The target was a CHCH domain-containing protein from Oomycota: MAEERKTVTLPDTDNTSLTCAARILAHECADANLEFMRCKQRDANPRACLVQGEKVTAAVLKTLREVETNCGETYAAYKQALKKSWHRIDETRKEQAALEQCWRQHKGYNQEQADN

The starting design was an 87-residue minibinder: MSYVEVFESKEIQSAKESLIEYFSEYHGVDKEELRKVFNKLKEKVKKNEPKSFDELVDLAFDVQDEKPILFFVLIIFVSNAYALAEQ

In silico complex, binder last:
Amino acid sequence: MAEERKTVTLPDTDNTSLTCAARILAHECADANLEFMRCKQRDANPRACLVQGEKVTAAVLKTLREVETNCGETYAAYKQALKKSWHRIDETRKEQAALEQCWRQHKGYNQEQADN
Amino acid sequence: MSYVEVFESKEIQSAKESLIEYFSEYHGVDKEELRKVFNKLKEKVKKNEPKSFDELVDLAFDVQDEKPILFFVLIIFVSNAYALAEQ
Repeated sequence: MAEERKTVTLPDTDNTSLTCAARILAHECADANLEFMRCKQRDANPRACLVQGEKVTAAVLKTLREVETNCGETYAAYKQALKKSWHRIDETRKEQAALEQCWRQHKGYNQEQADN
Repeated sequence: MSYVEVFESKEIQSAKESLIEYFSEYHGVDKEELRKVFNKLKEKVKKNEPKSFDELVDLAFDVQDEKPILFFVLIIFVSNAYALAEQ
């Protein structure tokens, strides 16, 4: 069953969820973002590179779901702290660090250094 | 590259136009609303010269006008700017 992209990108998320995950999204979606940017370097037509745009959008949504599923407690704590601080990220560094530490552990990023 | 330099690049401007076309065509987002928030963000980046990604995200939040879909598009956009700045 192929779902249309419209239902995946519209109203599944909120601004607090996006803010809290923004650094994780930038890191996890970097390859899709660079592919999109390289396509745009070759073809400035606004209707070009739509496949790459879909891949970026899908990567963002996939990462958001994965954060919620695997780091839901630290994500919820960070969202609450951000709401209390009126979206001032600099006032929520403890909660940001906790979410991002959970994410690094979930993905295993520190373990590749030990193997090589 | 600084975020000011990234926001002046042809690459980021082309990506902006493709995001506008994609979200307008396939998700029904109003092109004029998208252009307005992109222009406001560019102006804020020029004025504030953000030095970190968190500062850039804060600027994107300031311009989104309480519409989650606009902020979603802006988050994709600033993630692209981050990737270009780190290149």

The site spanned several target helices and nearby loops. Binder helix 2 lay against target Phe36, Met37, Lys40 and Pro46, helix 4 met Ala22, Arg23 and Ile89, and helix 5 ran from Leu18 across to Asn33 and Met37. All structures and binding effects here came from computation, not measurement. Each step mutated the best design so far, called the reference.

## Step 1: Phe61Tyr

Binder Phe61, in helix 4, rested against target Asn15 and His87. The sequence containing Phe61Tyr was predicted to bind more tightly and became the reference. Tyrosine kept both contacts, and elsewhere binder Glu21 gained a salt bridge to target Arg47. A hydroxyl may suit the ring's polar surroundings, though the local contacts offered no clear explanation.

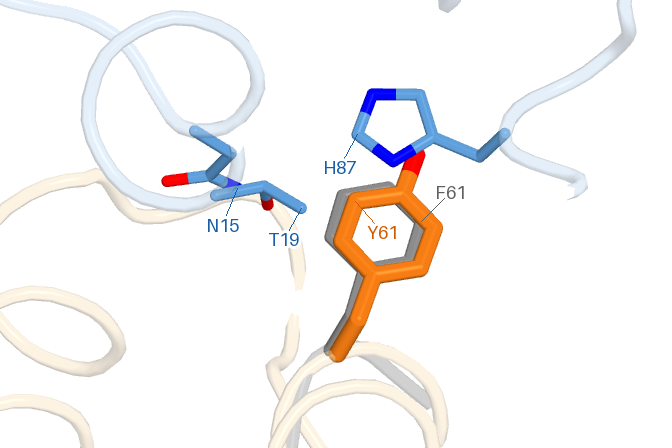
Phe61Tyr beside target Asn15, Thr19 and His87, with the old side chain gray, the new one orange and target residues blue. Only one of the repeated predictions is pictured each time, with dashes for its possible hydrogen bonds; the text counts only contacts that most of the models share.

## Step 2: Phe53Pro

Binder Phe53, also in helix 4, covered target Ala22, Arg23 and Ala26. Introduced into the reference, Phe53Pro produced a large loss in predicted binding and was dropped. Proline made no lasting contact, and binder Asp54 lost its hydrogen bond to target Gln96. Removing the broad ring probably left this patch uncovered.

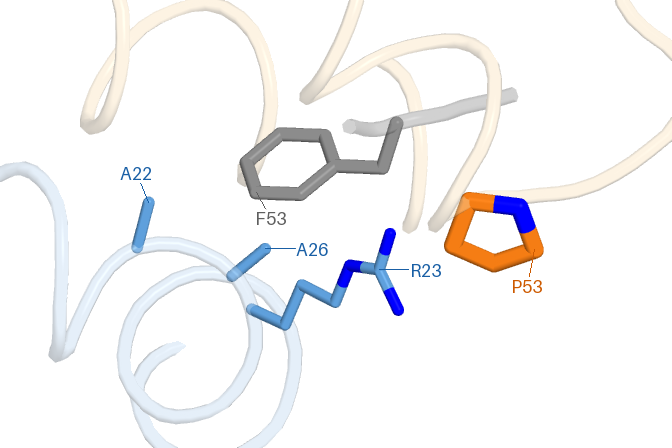
Phe53Pro with target Ala22, Arg23 and Ala26.

## Step 3: Asn80Leu

In helix 5, binder Asn80 hydrogen-bonded to target Asn33 and touched Phe36 and Met37. The computed binding outcome for Asn80Leu was a gain, and it was carried forward. Leucine gave up the hydrogen bond but nestled against all three residues. The greasy phenylalanine and methionine likely favored a nonpolar partner.

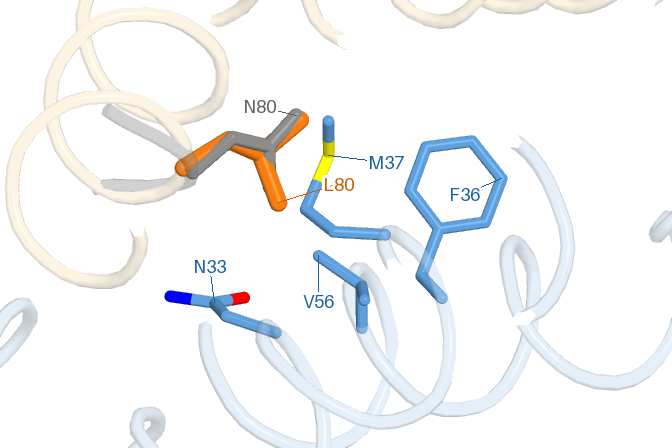
Asn80Leu among target Asn33, Phe36, Met37 and Val56.

## Step 4: Ser79Arg

Next door, binder Ser79 touched target Ala26. In the Ser79Arg variant, modelled binding was far weaker than in the reference, so serine stayed. Arginine reached target Ala30, Asn33 and Leu34, hydrogen-bonding to the Ala30 backbone. The binder shifted, and its Ser14 lost hold of target Lys40, suggesting that the long, charged side chain did not fit the original arrangement.

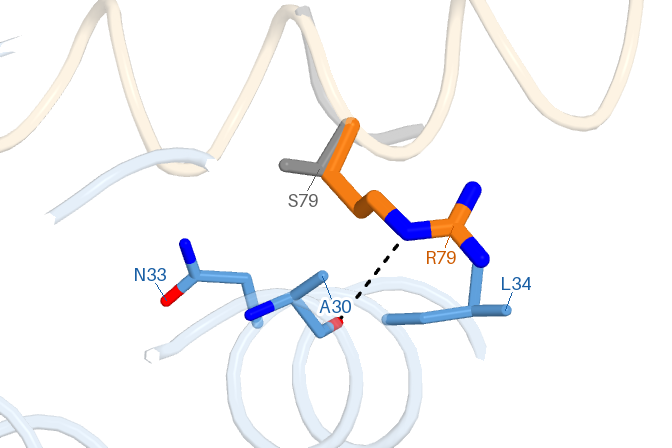
Ser79Arg near target Ala30, Asn33 and Leu34, with the old binder laid onto the new pose.

## Step 5: Gln64Gly

Gln64, in a binder loop, hydrogen-bonded to target Asn15. With Gln64Gly in place, the binder roughly matched the reference in predicted binding, and the mutation was not kept. Glycine only grazed Asn15, while binder His27 gained a hydrogen bond to the backbone of target Val8. Either the original bond mattered little or the new one offset it.

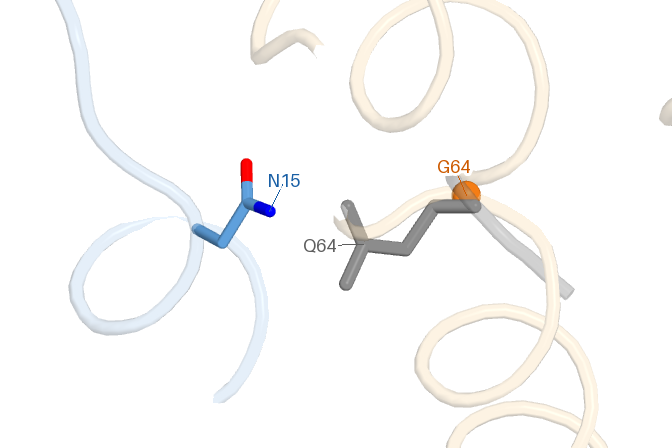
Gln64Gly beside target Asn15.

## Step 6: Ile76Ser

Binder Ile76, in helix 5, lightly brushed target Val56, Thr57 and Val60. The sequence containing Ile76Ser was predicted to bind much more loosely and was set aside. Serine hydrogen-bonded to target Asn33, but binder Ser79 and Leu84 lost contact with target Ala26 and Met37, respectively. Despite its light touch, isoleucine may have supplied nonpolar bulk that seated the helix.

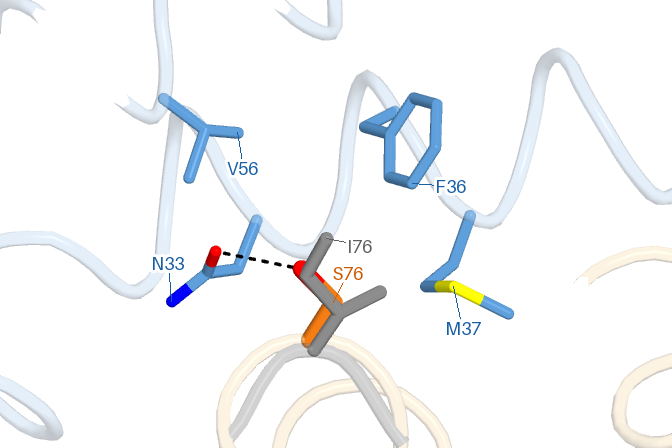
Ile76Ser near target Asn33, Phe36, Met37 and Val56, with the old binder laid onto the new pose.

## Step 7: Ile12Met/Tyr61His/Leu80Asn

On the binder, Ile12 in helix 2 skimmed target Met37, Tyr61 met Asn15 and His87, and Leu80 met Asn33, Phe36 and Met37. Together, Ile12Met/Tyr61His/Leu80Asn produced a loss in computed binding, leaving the reference unchanged. Met12 remained marginal, His61 added a hydrogen bond to target His87, and Asn80 retained only target Met37. Undoing step 3 plausibly contributed, but the three effects could not be separated.

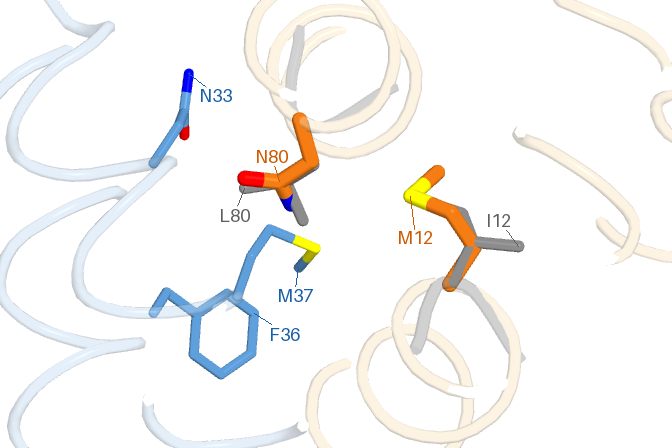
Leu80Asn and Ile12Met with target Asn33, Phe36 and Met37.

## Step 8: Glu17Arg/Ile75Val/Ser79Tyr

Binder Glu17, in helix 2, leaned on target Pro46. In helix 5, Ile75 grazed target Leu18, Ala22 and Leu25, and Ser79 touched Ala26. The predicted outcome for Glu17Arg/Ile75Val/Ser79Tyr was a large loss, and the set was discarded. Arg17 and Val75 had no stable partners, while Tyr79 pressed against target Ala22, Leu25 and Ala26. As in step 4, binder Ser14 lost target Lys40. Crowding at position 79 was one possible cause, though the other mutations could also have hurt.

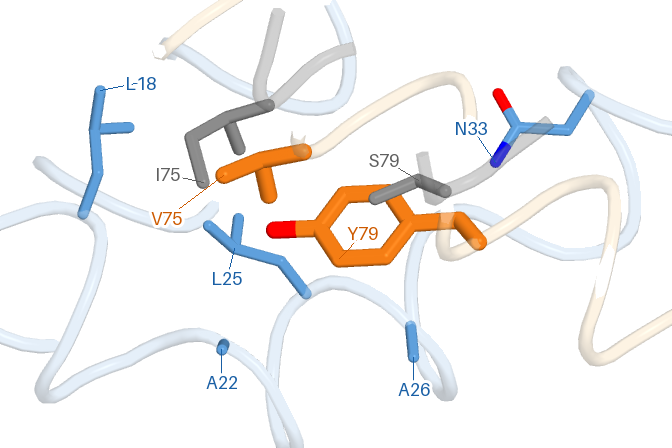
Ser79Tyr and Ile75Val with target Leu18, Ala22, Leu25, Ala26 and Asn33.

## Step 9: Ser79Leu

Binder Ser79 still sat against target Ala26. In the Ser79Leu variant, predicted binding was about as strong as in the reference, which was retained. Leucine touched target Leu25 as well as Ala26, and binder Leu80 picked up target Val56. The position apparently had room for a medium-sized nonpolar side chain without rewarding it.

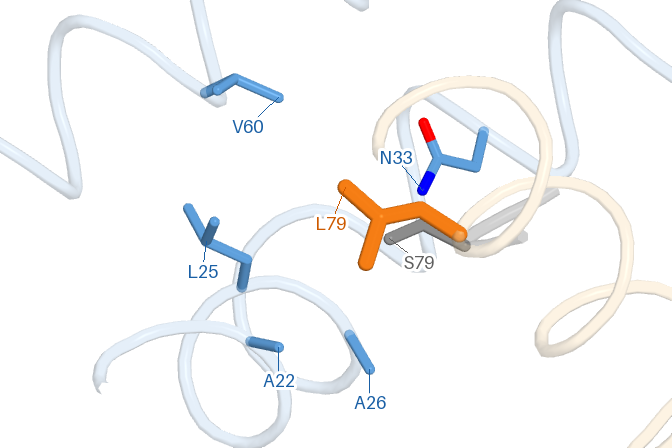
Ser79Leu amid target Ala22, Leu25, Ala26, Asn33 and Val60.

## Step 10: Tyr61Phe/Glu66Gly/Leu80Asp

Binder Tyr61 contacted target Asn15 and His87, the binder's loop residue Glu66 had no regular partner, and its Leu80 covered target Asn33, Phe36 and Met37. With Tyr61Phe/Glu66Gly/Leu80Asp in place, the binder fell far short of the reference in modelled binding and was rejected. Phe61 kept the same contacts, and Gly66 stayed unengaged. Asp80 hydrogen-bonded to target Asn33 but lost Phe36. A charge beside that nonpolar patch was probably costly, although it was not tested alone.

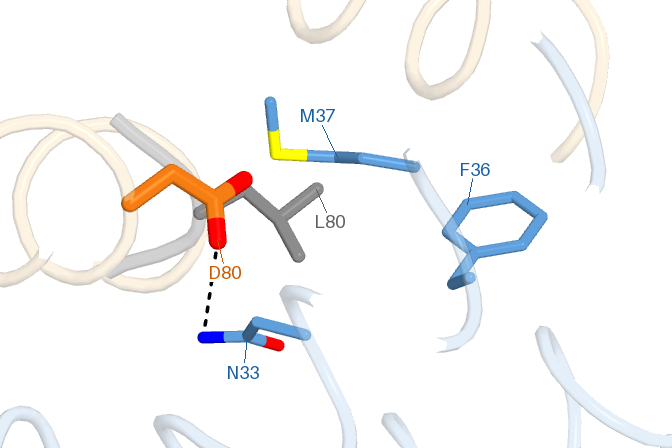
Leu80Asp with target Asn33, Phe36 and Met37.

## Step 11: Phe53Ile

The ring of binder Phe53 spanned target Ala22, Arg23 and Ala26. The sequence containing Phe53Ile was computed to bind far more loosely, so phenylalanine remained. Isoleucine touched only Arg23. Taken with the proline result, this suggested that being hydrophobic was not enough: the side chain also needed to reach both alanines.

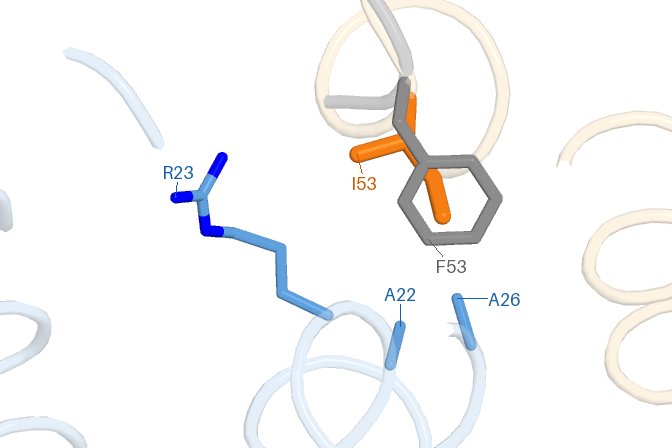
Phe53Ile with target Ala22, Arg23 and Ala26.

## Step 12: Asp54Gln

Binder Asp54, in helix 4, formed salt bridges with target Arg23 and Arg93, hydrogen-bonded to Gln96 and touched Ile89. Introduced into the reference, Asp54Gln produced essentially no net change in predicted binding and was not adopted. Glutamine kept only the Gln96 bond. The salt bridges may have been worth little in water, or new contacts, such as binder Asp65's backbone bond to target Asn15, may have compensated.

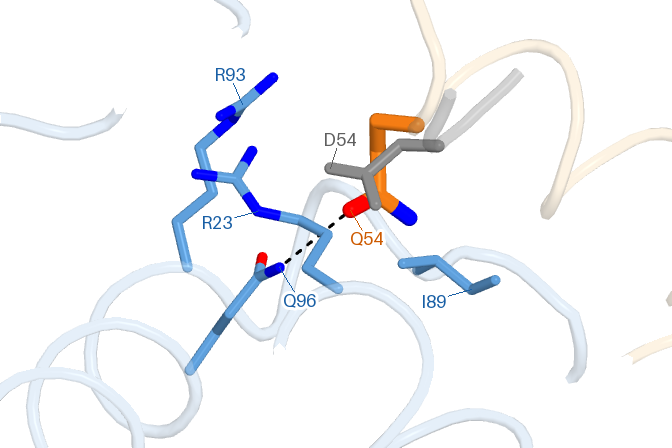
Asp54Gln with target Arg23, Ile89, Arg93 and Gln96.

## Step 13: Tyr22Leu/His27Tyr/Asp58Gln

In binder helix 2, Tyr22 only brushed target Thr7, Leu50, Glu54 and Thr57, and His27 had no lasting contact. In helix 4, Asp58 touched target Ile89. The computed outcome for Tyr22Leu/His27Tyr/Asp58Gln was a gain, and all three joined the reference.

Leu22 settled against target Gly53. Tyr27 reached target Leu10 and hydrogen-bonded to Glu54, while Gln58 kept the Ile89 contact and added hydrogen bonds to the backbone of target His87 and Ile89. Longer reach at 27 and 58 may have helped, but no mutation could be credited individually.

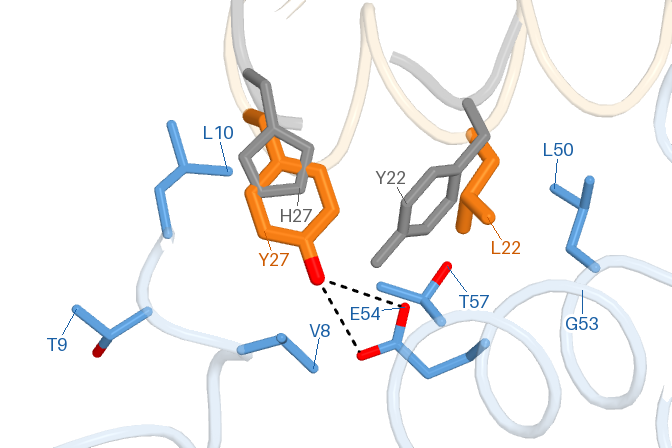
Tyr22Leu and His27Tyr with target residues including Leu10, Leu50, Gly53 and Glu54.

## Step 14: Leu84Trp

Binder Leu84, late in helix 5, rested on target Met37. In the Leu84Trp variant, binding was expected to be about as strong as in the reference, so leucine stayed. Tryptophan kept Met37 and added target Gln41, while binder Gln64 lost its bond to target Asn15. This edge of the site seemed to accept extra bulk without net benefit.

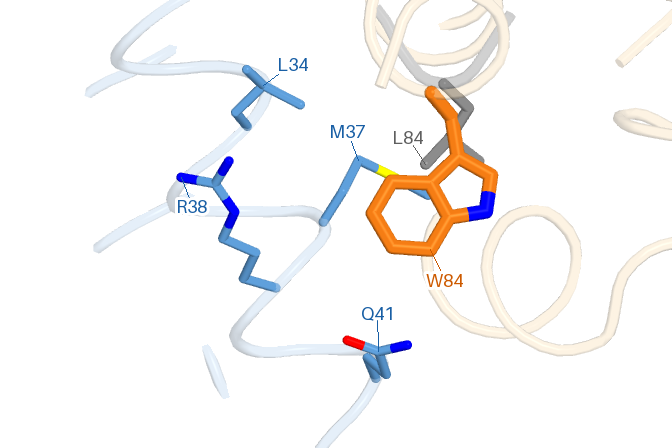
Leu84Trp near target Leu34, Met37, Arg38 and Gln41.

## Step 15: Leu22Glu

Binder Leu22 lay against target Gly53. With Leu22Glu in place, the binder approximately matched the reference in predicted affinity, and the mutation was left out. Glutamate kept that contact and hydrogen-bonded to target Thr57, perhaps repaying the cost of partly shielding its charge from water.

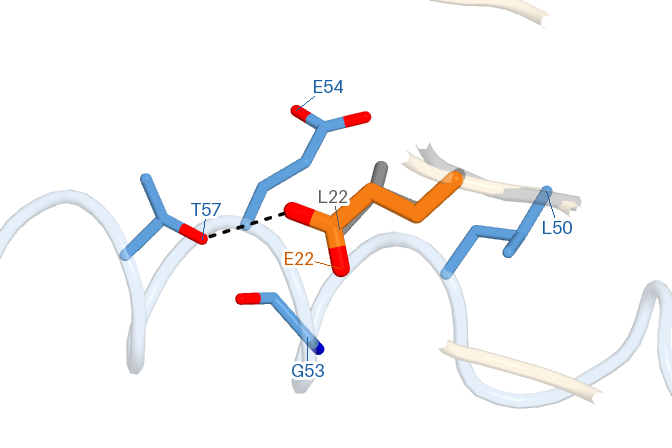
Leu22Glu with target Leu50, Gly53, Glu54 and Thr57.

## Step 16: Ser18Met/Glu21Tyr/Asp54Tyr

Binder Ser18, in helix 2, touched target Phe36 and hydrogen-bonded to Lys40 and the backbone of Pro46 and Ala48. Binder Glu21 met target Pro46 and paired with Arg47, while binder Asp54 engaged target Arg23, Ile89, Arg93 and Gln96. The sequence containing Ser18Met/Glu21Tyr/Asp54Tyr was predicted to bind more loosely and was dropped.

Met18 touched target Phe36, Lys40 and Cys49; Tyr21 met target Pro46 and Leu50; and Tyr54 met target Ile89, Asp90 and Arg93. All three positions lost their hydrogen bonds or salt bridges, and added bulk apparently could not replace them collectively.

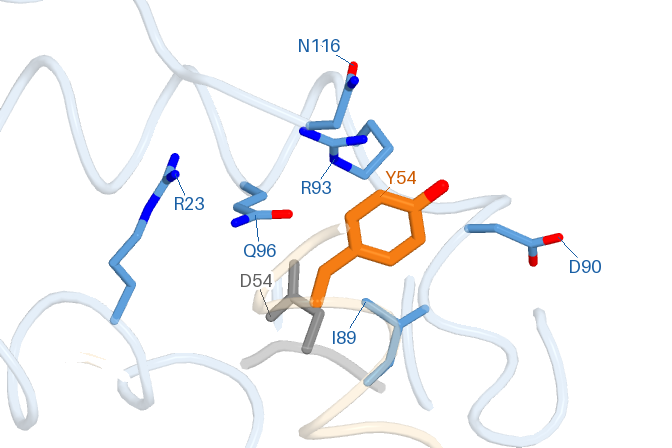
Asp54Tyr with target residues including Arg23, Ile89, Asp90 and Arg93.

## What the predictions favor

The best design carried Tyr22Leu/His27Tyr/Asp58Gln/Phe61Tyr/Asn80Leu and was predicted to bind far better than the start: MSYVEVFESKEIQSAKESLIELFSEYYGVDKEELRKVFNKLKEKVKKNEPKSFDELVQLAYDVQDEKPILFFVLIIFVSLAYALAEQ

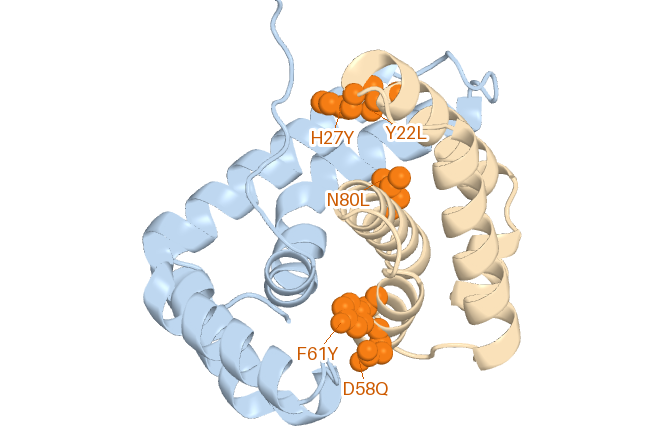
The final complex, with the target pale blue, the binder pale orange and side chains that differ from the start as orange spheres.

The predictions favor a well-fitted nonpolar binder face: phenylalanine at 53 over target Ala22 and Ala26, isoleucine at 76 near target Val56, and leucine at 80 against target Phe36 and Met37. Around it, they favor tyrosine at 61 and, as a group, Leu22, Tyr27 and Gln58. The polar links from binder Ser14, Ser18 and Glu21 to target Lys40 and the following loop also look worth preserving.

Binder positions 22, 54, 64 and 84 each tolerated a substitution, and 79 accepted serine or leucine. The predictions argue against losing the ring at 53, placing serine at 76 or putting arginine at 79. Less directly, they also discourage tyrosine at 79, a negative charge at 80 and replacing several polar contacts with bulk at once.